Side-chain edits in a minibinder against a nuclear transport factor 2 family protein

The target, a nuclear transport factor 2 family protein from Sphingomonadaceae, has the sequence: MATNDRLAKLDQRLARVEDELAIQRLLASYGPLADAGLGPQTAALWTEDGAYDPGGVARAEGRDALIRIYHGERHQGLVRRGSMHMTAPAQVSIHGDHAEAVGYSMLALNAGEQFTLLRASINHWTLARTPDGWRIVERTNRVLDGSPEAHDLLSRADR

The starting design, a 64-residue minibinder, has the sequence: EGKIYITNRDALEKLLEEMKERAEEYFDDDDFLEEIEEMLDYLRQNTDDDEAFDFGYDILVFFI

Here is the predicted structure of the unmutated complex.
């Protein structure tokens, strides 16, 4: 009797922990997959209709669009040259079957004689639970250039 | 089928110019600089922002 109630509460707590870890695992997978040039696997981190707004300059909507970017010759050139898309651990907020996250990312490039930090950015993700697990619905990325747009995303860490 | 489109042409051009300047300072790679110049030339010659263009989604390489 009381044992069944405690088991239900433990299951709920465990499910919450599993969700947080699954989201962190999902976000951590982006860099290695992109840097390996694995377009379909990188795009699979998003929902089928998911979107990416990189840098406030363009928008890619849908997995097929994302695959075209990562399979493009210039991205594959970075893959061959050597790059590191690093995503720092994100601050995650879960609300049922939806979540959001905010966190830093960086792009480092092999410049031959040295690695050079090409870009440092702040990101906001929205995420949804799907039958296949958690997936990115929308990723918004802004370069850390002191702009109001970058500061808006930074301030979302005040949760 | 998915869609790629430019949302801020002036910002994209400005970021590409900044990337070009950093590449000149930090990279000894004429092919890399030439690629950035090709992207800038394409962007300046093509004023229509309506749809993704074949060259256009390669422009995003430095932002993704």

The site combines an exposed strand edge with a largely hydrophobic recess. The binder's short N-terminal strand pairs with the target backbone from Val57 to Glu61. Its third helix lies against target Ile69, Arg74, His75 and Leu78, and its terminal Ile64 reaches target Tyr30, Tyr52 and Tyr70. All structures and binding effects described here come from calculation, not experiment. Each mutant carries one edit to the binder and is compared with the current lead, initially the starting design.

1. Tyr57Leu replaces a ring in the third helix that rests on target Arg68 and Ile69. Predicted binding is essentially unchanged, and the edit is not kept. Leucine covers the same residues, which suggests that an aliphatic surface serves as well here as an aromatic one.

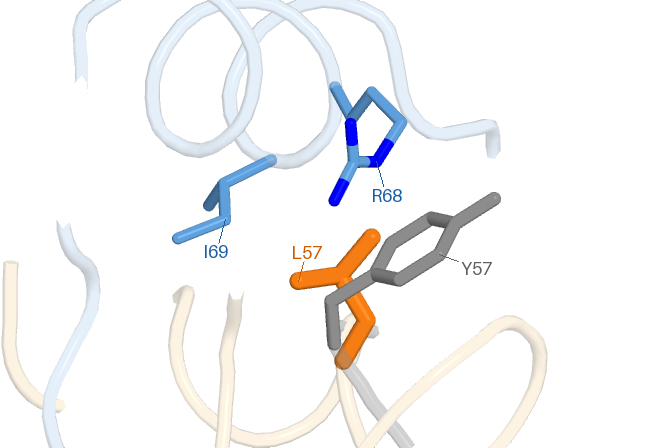
Tyr57Leu beside target Arg68 and Ile69, with the old side chain in gray, the new one in orange and target residues in blue. In every panel, a dashed line is a polar contact in that particular model; the discussion ignores those that don't recur across predictions.

2. Ile6Val shortens a strand residue that only grazes target Val57 and Ala58. The mutant performs about as well as the current lead in silico and is set aside. Valine makes the same marginal contact and preserves the β-branched, hydrophobic character that suits a strand.

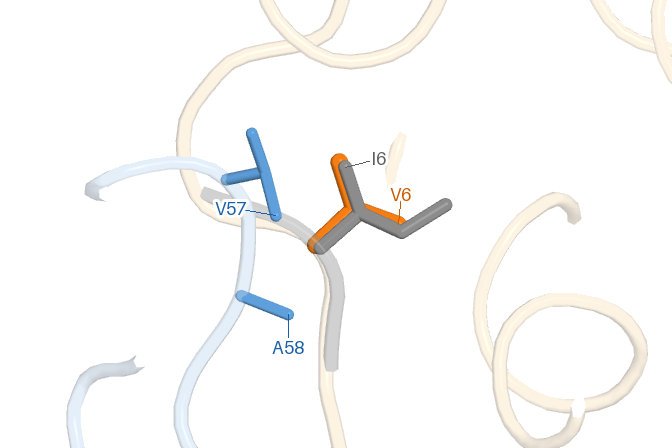
Ile6Val near target Val57 and Ala58.

3. Tyr5Ile removes a strand side chain that lies against target Arg59 and Glu61 and hydrogen-bonds to both. The calculation shows no clear preference, so tyrosine stays. Isoleucine loses these side-chain contacts but retains the backbone pairing with Arg59, apparently the more important interaction.

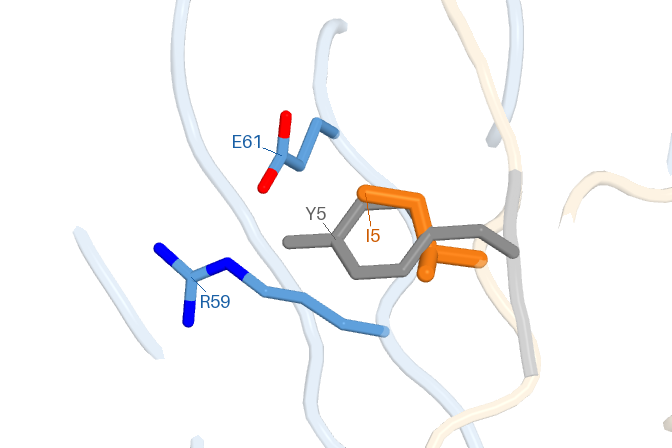
Tyr5Ile with target Arg59 and Glu61.

4. Thr7His alters the loop just after the strand, where threonine pairs its backbone with target Val57, hydrogen-bonds to the main chain of Val57 and Ala58, and rests on Ala58. Predicted binding holds steady, and the current lead stands. Histidine keeps the pairing, spreads across target Asp53, Gly56, Val57 and Ala58, and hydrogen-bonds to Asp53. One polar interaction seems to compensate for another.

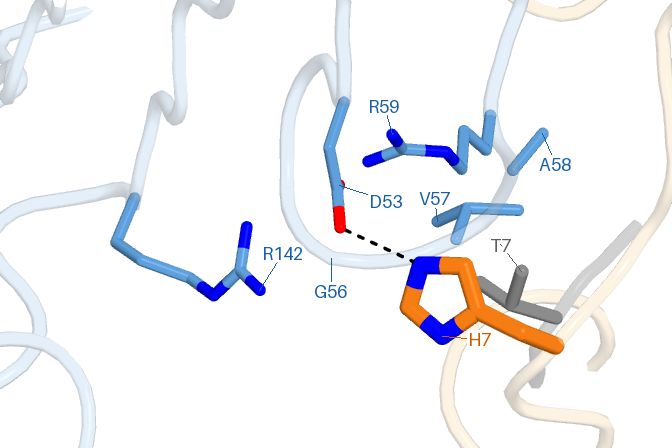
Thr7His among target Asp53, Gly56, Val57, Ala58 and Arg59.

5. Glu38Leu removes a charge from the second helix, at a position with no persistent target contact. The edit is computed to be neutral and is not retained. Leucine also fails to engage the target, so its hydrophobic surface probably has nothing to cover.

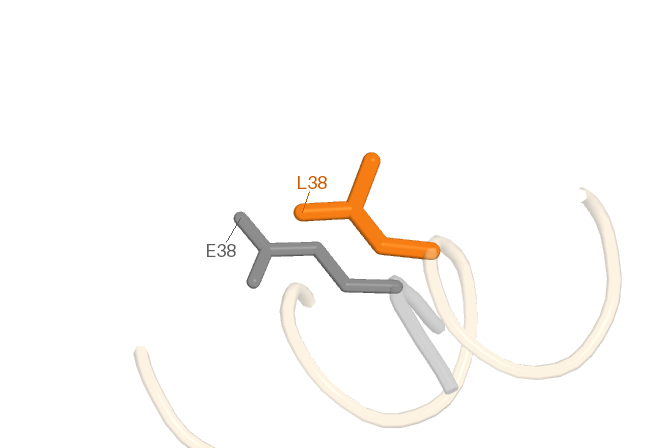
Glu38Leu, with the old binder overlaid on the new pose and no target residue near enough to draw.

6. Ile6His puts a polar ring in place of the isoleucine that skims target Val57 and Ala58. This mutant is predicted to bind far more weakly and is rejected. Histidine makes no lasting target contact, and hydrogen bonds from binder Glu1 to target Arg68 and from binder Tyr5 to target Arg59 disappear. Those bonds are also lost in tolerated mutants, so they hardly explain the drop. Since valine is accepted, a β-branched hydrophobic residue may be needed to hold the strand against the binder's own core.

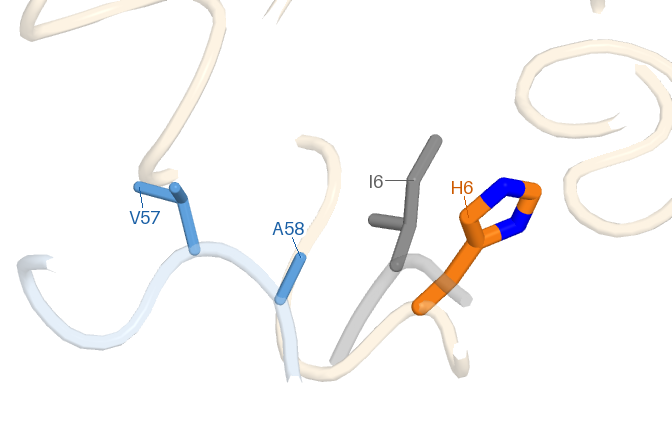
Ile6His near target Val57 and Ala58.

7. Glu35Gln neutralizes a second-helix residue that lies against target Arg74 and forms a salt bridge with it. Predicted binding is about the same, and glutamate remains. The amide still hydrogen-bonds to Arg74, so a neutral partner appears sufficient for this arginine.

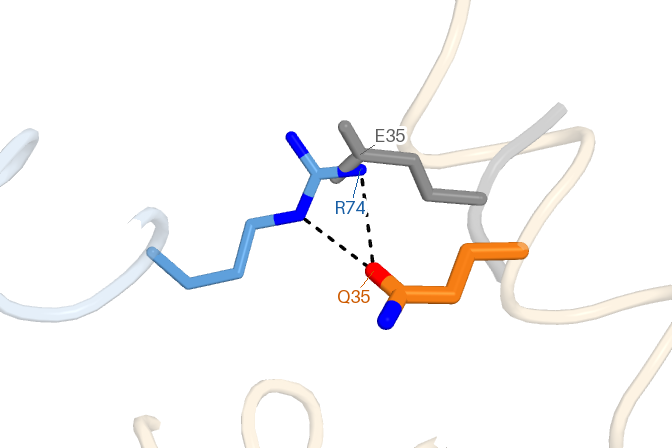
Glu35Gln with target Arg74, the old binder overlaid on the new pose.

8. Tyr5Arg exchanges the ring that contacts target Arg59 and Glu61 for a long cation. The calculation rates the mutant level with the current lead, which is retained. Arginine forms a salt bridge with Glu61 but also brings its charge close to Arg59, and the effects may cancel. As with isoleucine, the backbone pairing survives.

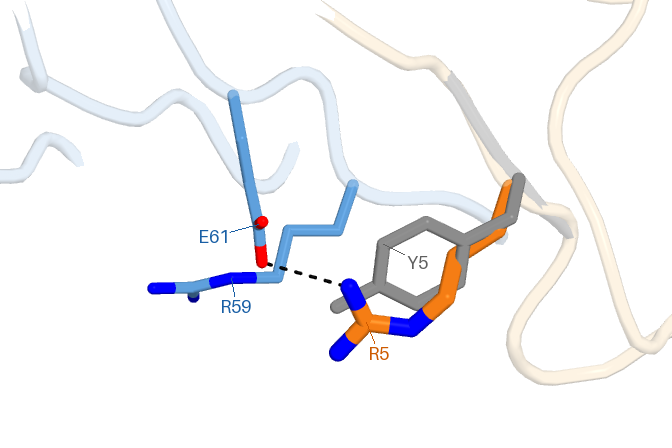
Tyr5Arg with target Arg59 and Glu61.

9. Tyr26Trp enlarges a first-helix ring that leans on target Thr116. There is no appreciable change in predicted binding, and the edit is dropped. Tryptophan meets the same threonine and finds no further partner, so the extra area probably goes unused.

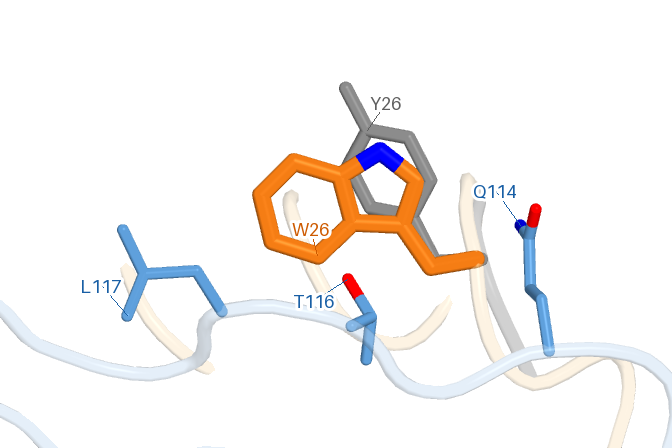
Tyr26Trp beside target Gln114, Thr116 and Leu117.

10. Glu38Lys reverses the charge of a residue that has no regular partner on the target. The mutant matches the current lead in silico without replacing it. Lysine forms no stable contact either. Together with the leucine mutant, this suggests that position 38 has little influence in this pose.

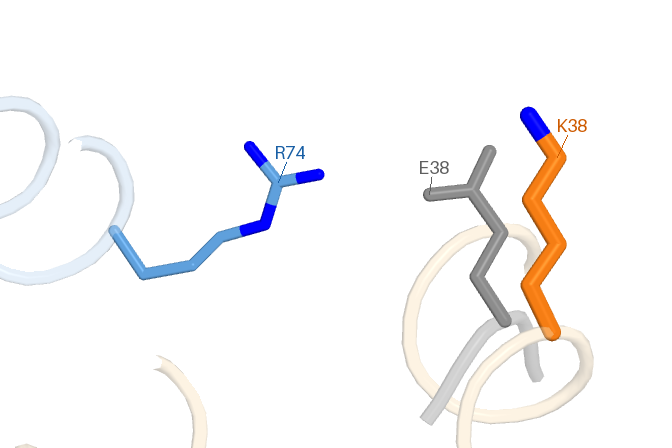
Glu38Lys in the vicinity of target Arg74.

11. Thr7Leu removes the hydroxyl that hydrogen-bonds to the backbone of target Val57 and Ala58. The edit is disfavored by the calculation and is discarded. Leucine preserves the main-chain pairing and touches target Gly56 through Arg59, but its side chain cannot form hydrogen bonds. Threonine and histidine both can, which suggests that this polar edge needs a polar partner more than it needs added packing.

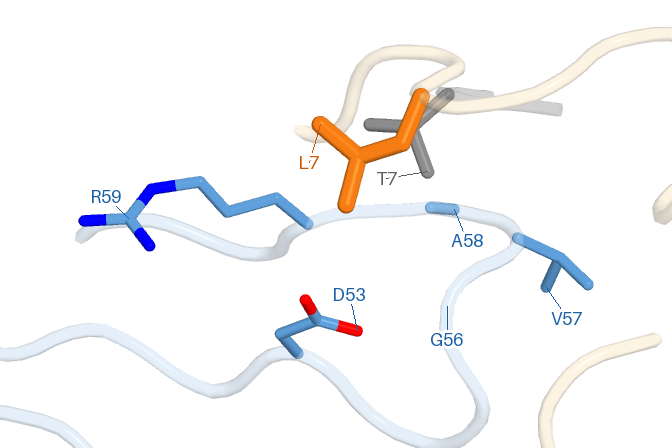
Thr7Leu among target Asp53, Gly56, Val57, Ala58 and Arg59.

12. Glu1Gly strips the side chain from the N-terminal residue, whose carboxylate sits near target Asp64 while its backbone hydrogen-bonds to target Arg68. Predicted binding is stronger, and this mutant becomes the current lead. The glycine backbone bonds to both Asp64 and Arg68; elsewhere, binder Phe32 gains contact with target Arg81 and binder Tyr5 loses its side-chain bond to target Arg59. Relief of charge repulsion is a plausible cause. However, the close approach of the two acids also vanishes in mutants 1 and 10 without benefit, so glycine's flexibility may contribute.

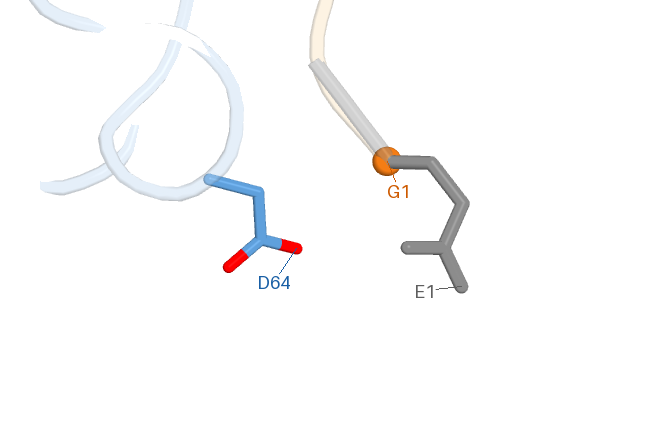
Glu1Gly beside target Asp64.

13. Leu60Thr, made on the Gly1 lead, places a smaller, polar residue in the third helix where leucine contacts target Ala58. The mutant underperforms in silico, and leucine is kept. Threonine touches target Ile69 instead, and the binder shifts on the site: its Met19 leaves target Leu118, and its Asp29 trades a salt bridge with target Arg81 for one with Arg74. Leucine's bulk probably helps seat the helix, and threonine is also a poorer helix former.

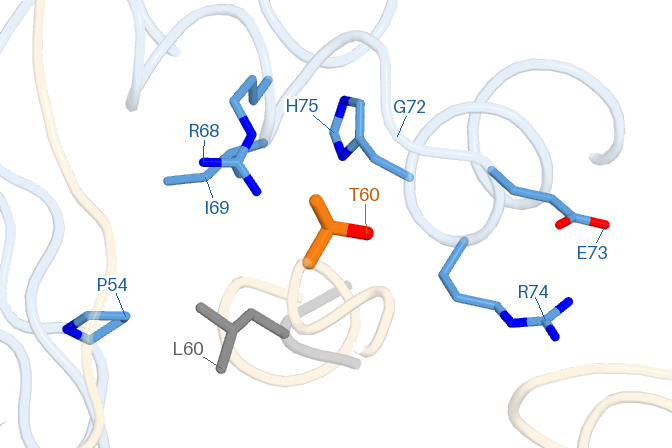
Leu60Thr with target Pro54, Arg68, Ile69 and Gly72 through His75.

14. Leu15Gln introduces an amide into the first helix, where leucine only brushes target Val57. The edit is computed to be favorable and joins Gly1 in the current lead. Glutamine hydrogen-bonds to the backbone of target Gly55 and to target Arg119, although binder Phe63 loses contact with target Pro54. The likely gain comes from replacing a little-used hydrophobic group with one that satisfies polar groups on separate segments of the target.

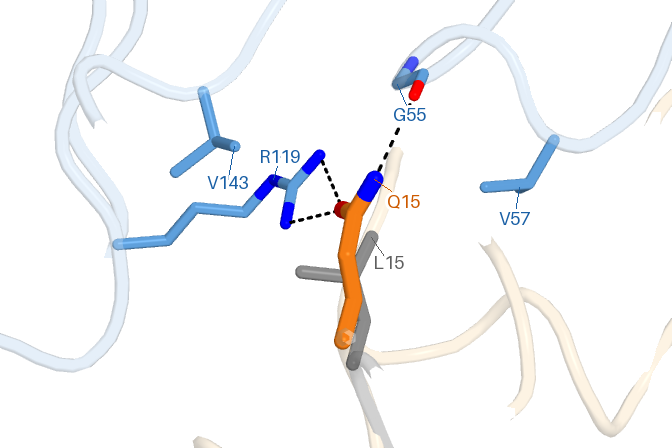
Leu15Gln among target Gly55, Val57, Arg119 and Val143.

15. Phe55Gln changes a loop residue just before the third helix that has no sustained contact with the target. Predicted binding is similar, so the current lead is unaltered. Glutamine likewise stays clear of the target. Nearby, binder Asp58 gains a salt bridge with target Arg74 and loses contact with target Gly72, with no evident net effect.

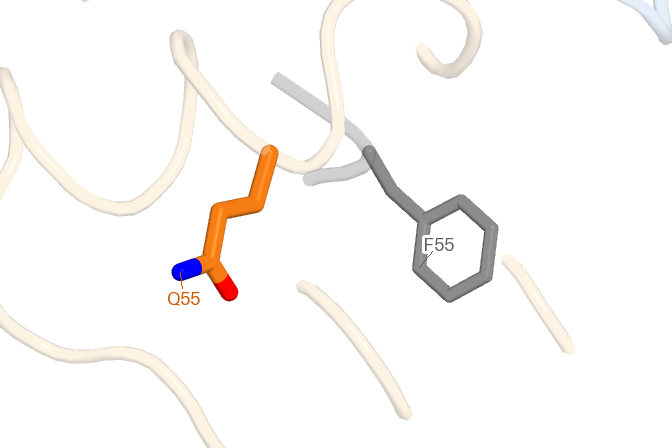
Phe55Gln, with the old binder overlaid on the new pose and no target residue within drawing range.

16. Ile59Val trims a third-helix residue that does not consistently touch the target. The calculation neither favors nor disfavors the edit, and it is not adopted. Valine also lies outside the interface, and the helix apparently tolerates the loss of a methyl group.

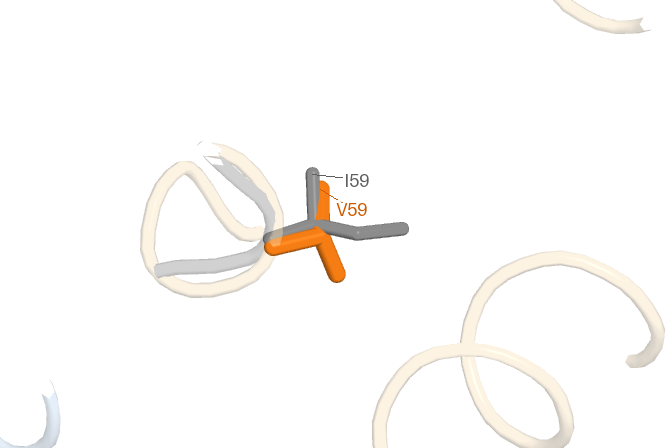
Ile59Val, with no target residue close enough to show.

17. Lys3Arg swaps one cation for another at a strand position whose backbone pairs with target Glu61. The mutant is predicted to bind about as tightly as the current lead, and lysine stays. Arginine keeps the pairing and adds no steady side-chain contact, consistent with an interaction carried by the main chain.

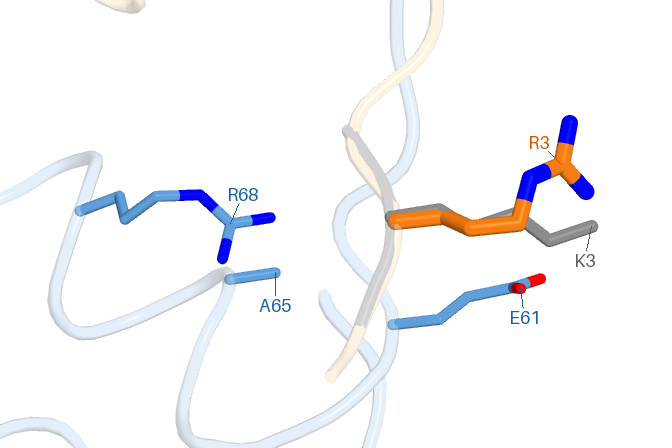
Lys3Arg near target Glu61, Ala65 and Arg68.

18. Asp29Glu lengthens an acidic loop residue that forms a salt bridge with target Arg81. In silico the two designs are comparable, and the edit is not carried forward. Glutamate makes only glancing contact with Arg81, so the original bridge seems to contribute little.

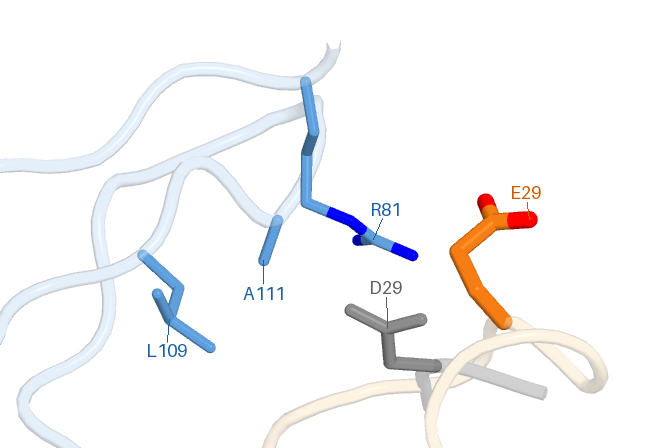
Asp29Glu with target Arg81, Leu109 and Ala111.

19. Phe27Leu replaces a loop aromatic that rests against target Thr116. The computed effect is negligible, and phenylalanine is retained. Leucine maintains the contact, although binder Val61 loses touch with target Leu78. A medium-sized hydrophobic side chain appears adequate here.

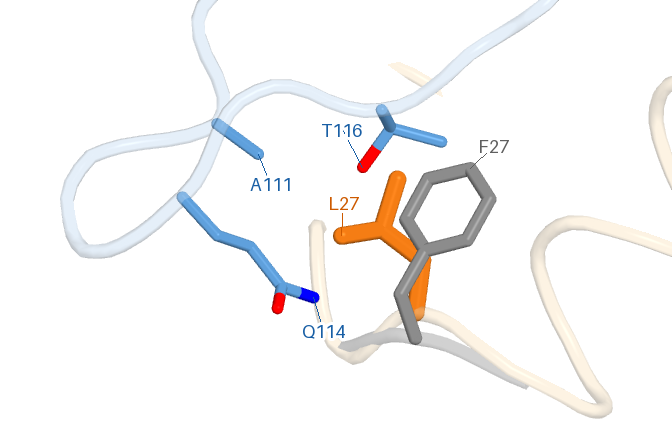
Phe27Leu beside target Ala111, Gln114 and Thr116.

The best design overall carries Glu1Gly and Leu15Gln. It is predicted to bind more tightly than the starting design, and its interface is modelled with confidence. Its sequence is: GGKIYITNRDALEKQLEEMKERAEEYFDDDDFLEEIEEMLDYLRQNTDDDEAFDFGYDILVFFI

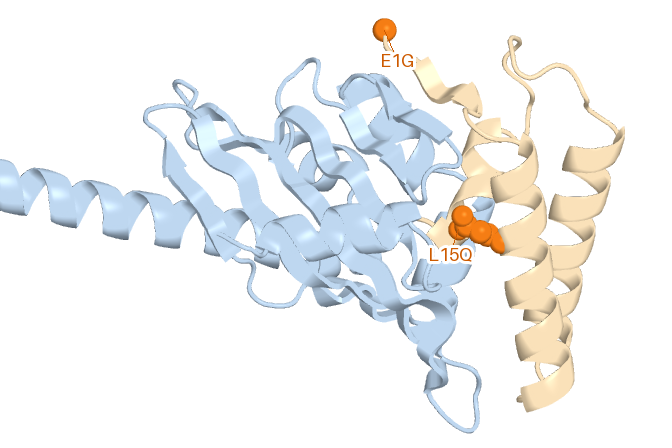
The final complex, with the target in pale blue, the binder in pale orange and side chains that differ from the start as orange spheres.

Against this target, the predictions favor a binder that pairs with the exposed strand edge, using the backbone of its residues 3, 5 and 7 to meet target Glu61, Arg59 and Val57. The side chain at binder position 5 can vary widely. Position 6 does best with a β-branched hydrophobic residue, and position 7 with one that can hydrogen-bond. Glycine is preferred to glutamate at the N-terminus, beside target Asp64, and glutamine to leucine at position 15, between target Gly55 and Arg119.

The modelled hydrophobic contacts come largely from the binder's C-terminal segment. Position 60 favors leucine over threonine against target Ala58, while position 57 accepts tyrosine or leucine against target Ile69. Binder Val61, Phe62, Phe63 and Ile64 cover a surface that includes target Tyr52, Pro54, Val57, Leu78 and Leu118, and the Ile64 backbone bonds to target Tyr30 and Tyr52, though none of these four binder positions is tested by an edit.

The calculations give little reward for larger rings near target Thr116 and little penalty for losing individual salt bridges to target Arg74 or Arg81. The choices they advise against are a polar ring at binder position 6, a purely hydrophobic side chain at position 7 and a small polar one at position 60.